# Substitutions in an antibody Fv against a ChsH2 OB-fold protein

The target is a ChsH2 C-terminal OB-fold domain-containing protein from Pseudomonadota.

Target sequence: MTLPLLKPALYRAEGTPGEPGRPALLGGACRCGHTFFPWQTYGCERCGGHGDALTPLALGGRGTVESSAVVHLHPAADRLTPFTIAAIRLDDGPVVRTLVTRQDGDAPLTPGDRVVAVLVQAGDASDLRFTRAD

Starting Fv, numbered sequentially along each chain: VH: QVQLVQSGAEVKKPGASVKVSCKASGYTFYDYSIHWVRQAPGQGLEWMGYILALFDMIKYNEKFKGKATMTSDTSASTAYMELSSLRSDDTAVYYCARLNPRKGVLDYWGQGTTVTVSS VL: DIVMTQSPSTLSASVGDRVTITCKASQSISYYLAWYQQKPGKAPKLLISDSNKLHSGVPSRFSGSGSGTEFTLTISSLQPDDFATYFCQQYEEYPFTFGQGTKLEIK

All structures and binding changes described here come from computational prediction, and none has been measured.

## CDR-L1 and CDR-H3

Round 1 tests VL Y32L in CDR-L1, where the tyrosine rests against target R31. The substitution is predicted to destabilize the complex greatly. No reliable pose emerges; leucine may be a poor replacement for a flat ring beside an arginine.

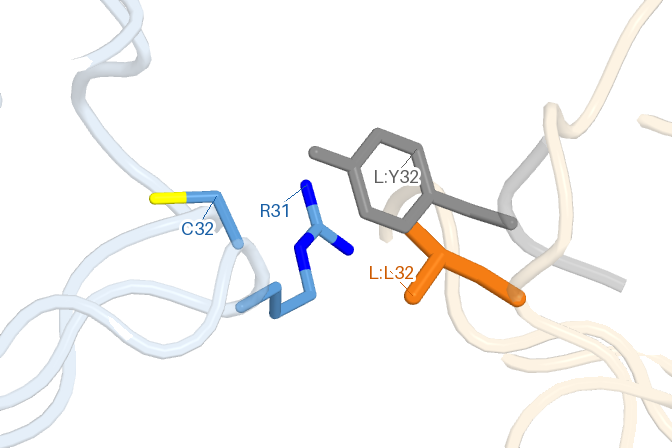
VL Y32L near target R31 and C32, with the old side chain gray, the new one orange and target residues blue. The close-ups each come from a single predicted structure, whose polar contacts are dashed; the description keeps to bonds found in a majority of the models.

Round 2 makes VH P101E in CDR-H3, replacing a proline that touches target T55 and L57. The variant is predicted to bind far more weakly and cannot be placed with confidence. Glutamate probably loosens the loop while bringing charge to a partly nonpolar strand.

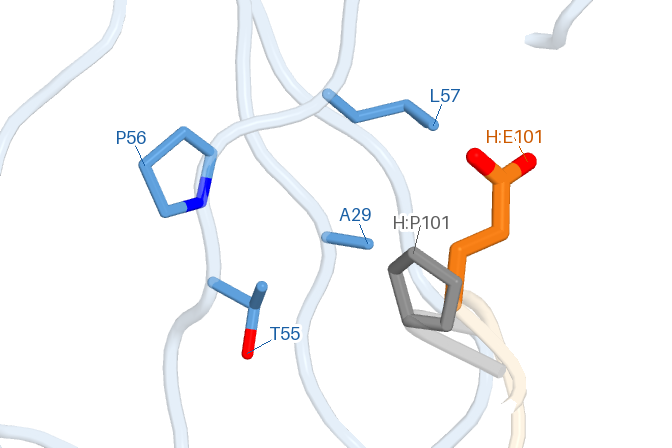
VH P101E, overlaid on the earlier pose, near target T55, P56 and L57.

## CDR-H2 and CDR-H1

In round 3, VH L52E replaces a CDR-H2 leucine lying against target P56. Predicted binding is essentially unchanged, and leucine stays. Glutamate still meets P56, perhaps through its methylene groups, while VH Y30 gains contact with target R12 and a hydrogen bond to target E14.

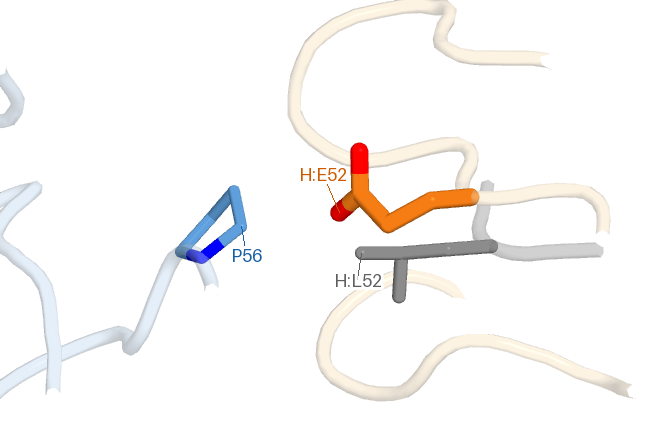
VH L52E beside target P56.

Round 4 introduces VH Y30K in CDR-H1, where the tyrosine only grazes target R12. This variant is predicted to bind more tightly and becomes the best design so far. The lysine lies against R12 and forms a salt bridge with target E14, which likely outweighs repulsion from the arginine.

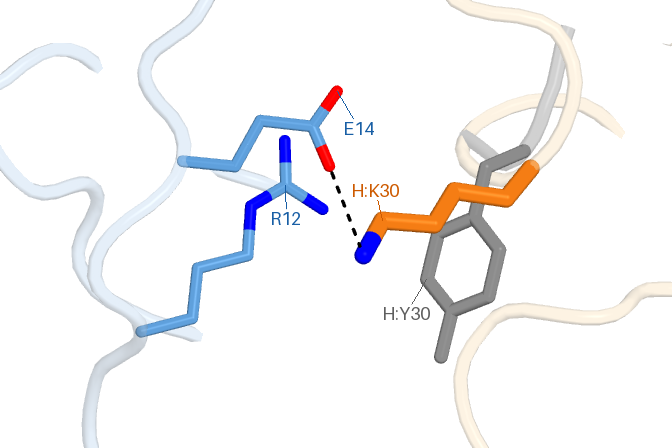
VH Y30K with target R12 and E14.

## The loops facing target R31 and T55

Round 5 tries VL Y32R, exchanging the ring that contacts target R31 for an arginine. Much weaker binding is predicted, with no dependable pose. Losing the ring and bringing like charges together may both contribute.

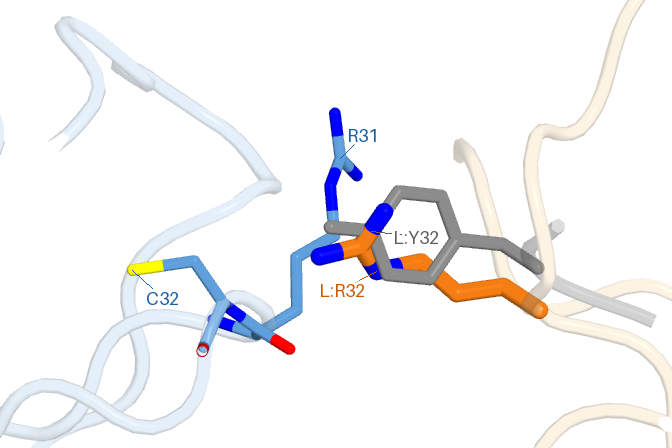
VL Y32R near target R31 and C32.

Round 6 combines VL Y32R, at the same R31 contact, with VH L99R in CDR-H3, where leucine brushes target T55. The pair is predicted to stabilize the complex, and both substitutions are carried forward with VH K30. VH R99 hydrogen-bonds to T55, while VL R32 lies along target R31 and hydrogen-bonds to its backbone despite their like charges.

Elsewhere, VH K59 gains a salt bridge to target D52, and VH M57 and R102 reach target W39 and L57, respectively. VH L54 loses target L57, VH P101 loses target T55, and VL Y94 loses its backbone hydrogen bond to target D52. Comparison with round 5 suggests that VH R99 makes VL R32 workable, although VH L99R is not tested alone.

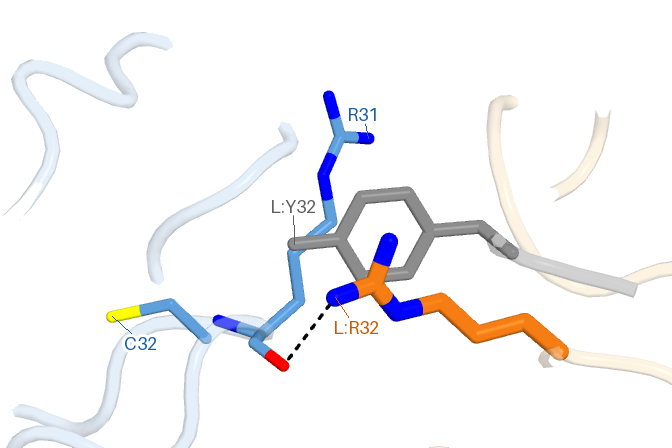
VL Y32R in the double substitution, near target R31 and C32.

## Polar contacts on VH and VL

Round 7 makes VH D31Q in CDR-H1, where aspartate forms a salt bridge with target R12. The complex is predicted to be strongly destabilized, and its arrangement becomes uncertain. A neutral amide cannot preserve the charge pair, which is the likely cause.

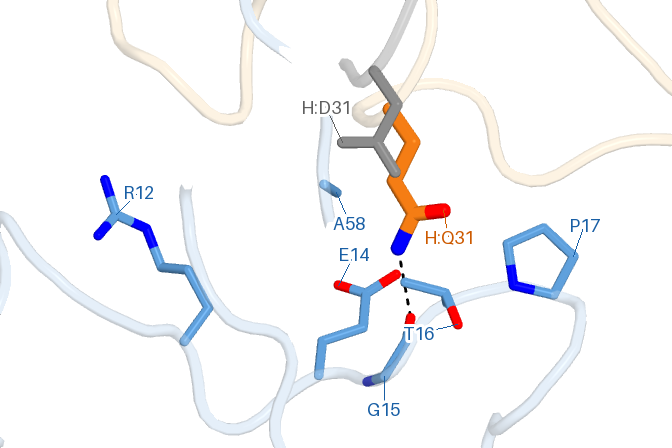
VH D31Q beside target R12, E14 and P17.

Round 8 pairs VH R99K with VL R32L, replacing the arginines that hydrogen-bond to target T55 and the target R31 backbone. Binding is predicted to be far weaker, and no trustworthy pose remains. Lysine may fall short of T55 and the leucine side chain cannot hydrogen-bond, but their effects cannot be separated.

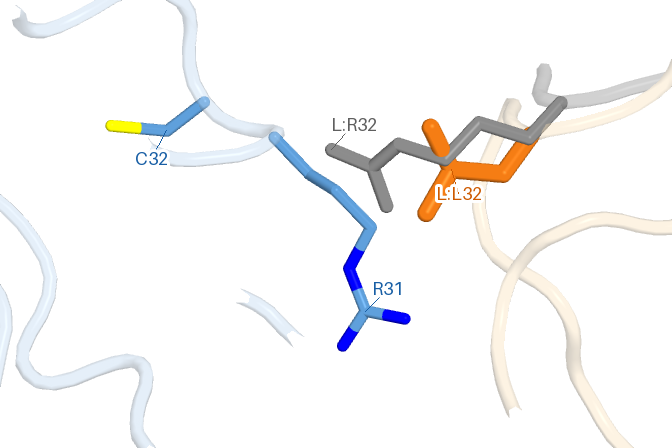
VL R32L near target R31 and C32.

Round 9 joins VH T28L in CDR-H1 with VL Y94K in CDR-L3. The threonine skims target R12, E14 and P17, and the tyrosine rests on target D52. Together the substitutions are predicted to destabilize the complex severely. With two changes and no reliable structure, the cause is unresolved.

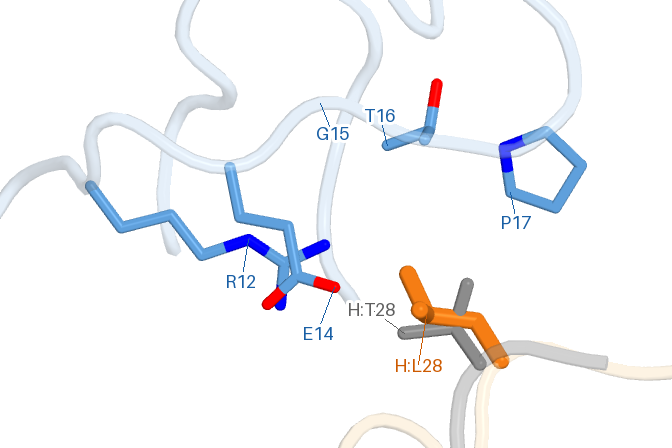
VH T28L near target R12, E14, T16 and P17.

## The surface around target P56

Round 10 tests VH L54T, at another CDR-H2 leucine contacting target P56. The variant is predicted to bind much more weakly, without settling into a clear pose. Threonine, shorter and more polar, probably covers the proline less well.

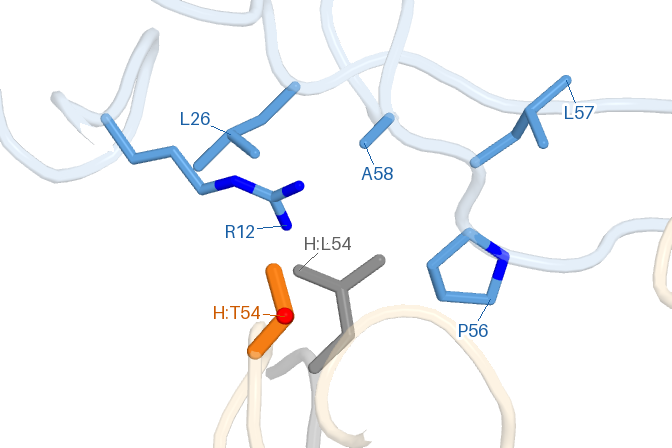
VH L54T near target L26, P56 and L57.

Round 11 combines VH L54Y, at that P56 contact, with the reversion VL R32Y, replacing the arginine bonded to the target R31 backbone. A large destabilization is predicted. The Fv shifts, so that VH Y54 meets target R12 and L26 instead of P56, and VL Y32 touches R31 without the hydrogen bond. VH F55 loses target L26 and W39, and VH K30 loses target R12. New contacts from VH R102 to target G33 and T35, and a restored backbone hydrogen bond from VL Y94 to target D52, apparently do not compensate. Either substitution could drive the shift.

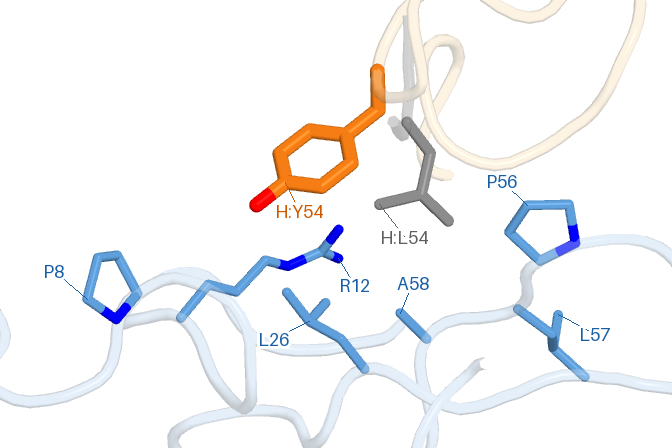
VH L54Y with target R12, L26 and P56.

In round 12, VH L52Y and L54R replace both leucines that lie against target P56. Far weaker binding is predicted, with no convincing placement of the Fv. Added bulk or charge may disrupt this nonpolar patch, though neither substitution is isolated.

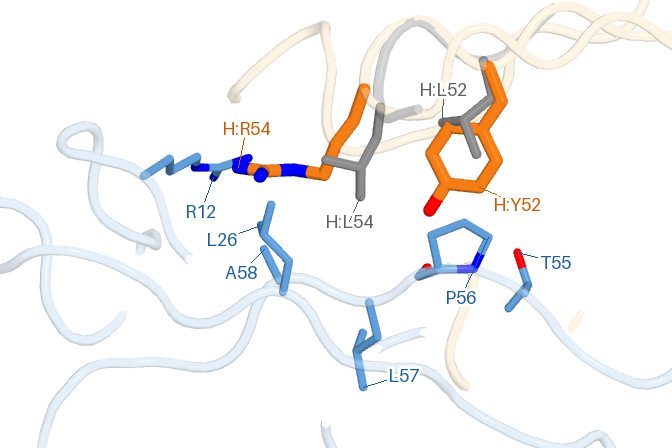
VH L52Y and L54R, overlaid on the earlier pose, near target R12, L26 and P56.

## CDR-H3 and the VL loops

Round 13 makes VH R99Q, replacing the arginine hydrogen-bonded to target T55. This is predicted to destabilize the complex greatly and leaves the pose in doubt. Because glutamine can also hydrogen-bond, arginine's reach or charged head probably matters.

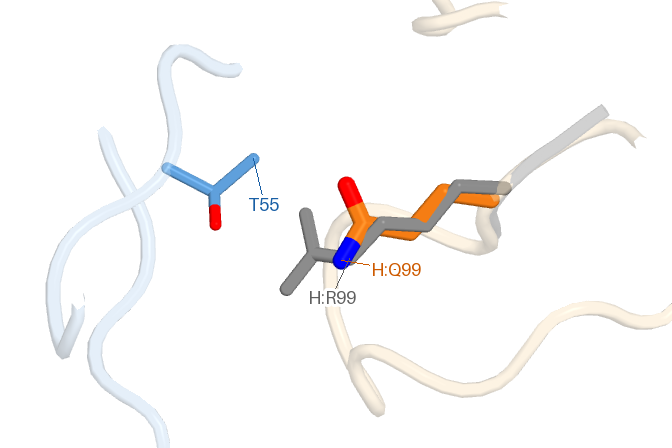
VH R99Q beside target T55.

Round 14 introduces VL R32W, where arginine contacts target R31 and its backbone. The variant is predicted to bind much more weakly. Tryptophan touches target R31 and C32 but lacks the backbone hydrogen bond. VH T28, L54 and R102 gain contacts, whereas VH M57 loses target W39, VH K59 its salt bridge and VH R99 its hydrogen bond. The ring seems to undo much of the arrangement reached in round 6.

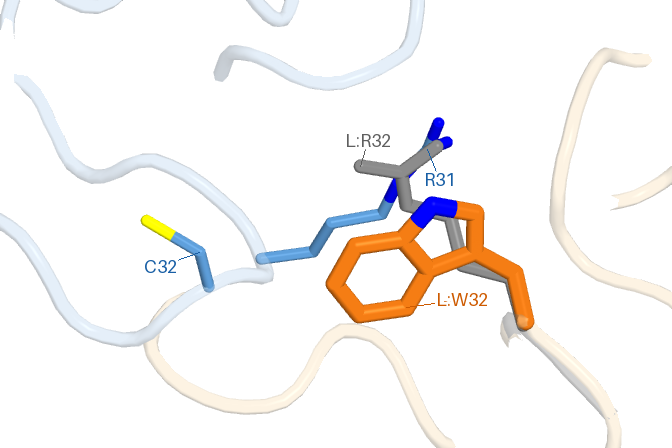
VL R32W near target R31 and C32, with the earlier binder overlaid on the new pose.

Round 15 reverses the charge at the same target R31 contact with VL R32D. Predicted binding weakens sharply, and no reliable pose appears. Although its charge complements R31, aspartate is short and cannot donate the backbone hydrogen bond, which may matter more.

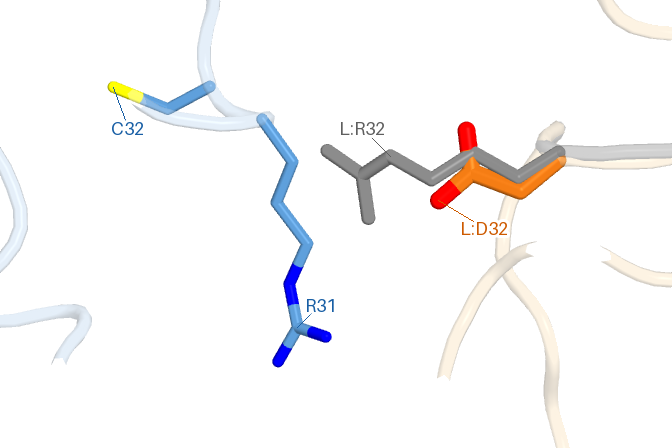
VL R32D, overlaid on the earlier pose, near target R31 and C32.

Round 16 tests VL Y94V, replacing the ring resting on target D52. The substitution is predicted to destabilize the complex strongly. The new contacts are uncertain, but valine is plausibly too small to fill the tyrosine's place.

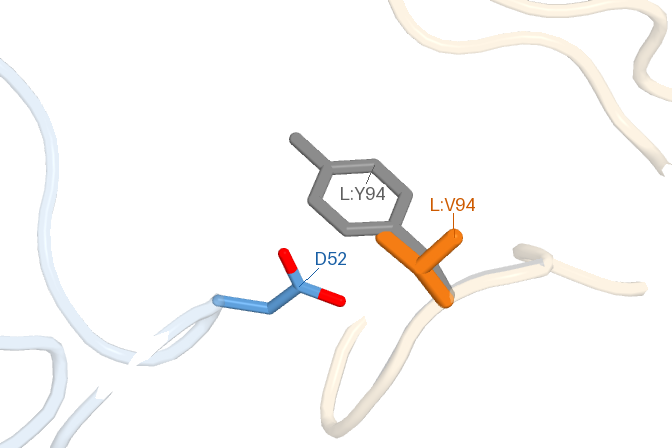
VL Y94V, overlaid on the earlier pose, beside target D52.

## CDR-H1 and the target loop around P17

Round 17 makes VH T28I, where threonine lightly touches target R12, E14 and P17. The variant is predicted to bind more tightly than the best design so far and is kept. Isoleucine settles against target T16 and P17, probably because it adds nonpolar surface while retaining threonine's β-branching. Leucine here in round 9 came with a second substitution, so the two isomers cannot be compared directly.

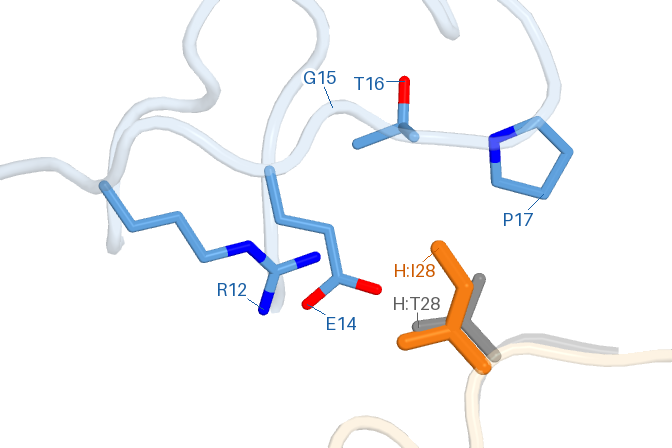
VH T28I beside target T16 and P17.

## The interface as a whole

The best design overall carries VH T28I, Y30K and L99R with VL Y32R. It is predicted to bind far more tightly than the starting Fv, with moderate confidence in the modelled interface.

Final Fv: VH: QVQLVQSGAEVKKPGASVKVSCKASGYIFKDYSIHWVRQAPGQGLEWMGYILALFDMIKYNEKFKGKATMTSDTSASTAYMELSSLRSDDTAVYYCARRNPRKGVLDYWGQGTTVTVSS VL: DIVMTQSPSTLSASVGDRVTITCKASQSISYRLAWYQQKPGKAPKLLISDSNKLHSGVPSRFSGSGSGTEFTLTISSLQPDDFATYFCQQYEEYPFTFGQGTKLEIK

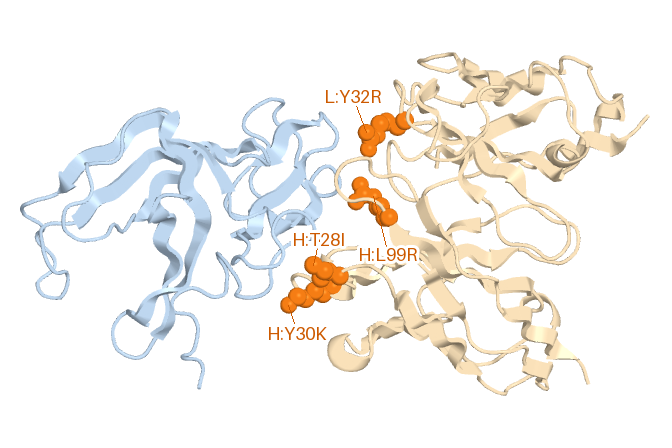
The final complex, with the target pale blue, the binder pale orange and side chains that differ from the start as orange spheres.

Along the target loop from R12 to P17, the predictions favor nonpolar isoleucine at VH 28 and complementary charges beside it: VH K30 for target E14 and VH D31 for target R12. Around target P56, L26 and W39, they favor a hydrophobic cluster of VH L52, L54, F55 and M57, although VH 52 tolerates glutamate. VH P101 and R102 cover target L57, and R102 also pairs with target D92. Target D52 takes a salt bridge from VH K59 and aromatic contact from VL Y94, while target R31 meets VL R32 and E92.

Arginines at VH 99 and VL 32 are favored together. Their round 6 hydrogen bonds are not evident in the final model, so contacts explain this preference only in part. The predictions argue against replacing either arginine, neutralizing VH D31, putting glutamate at VH 101, or shortening VH L54 or VL Y94.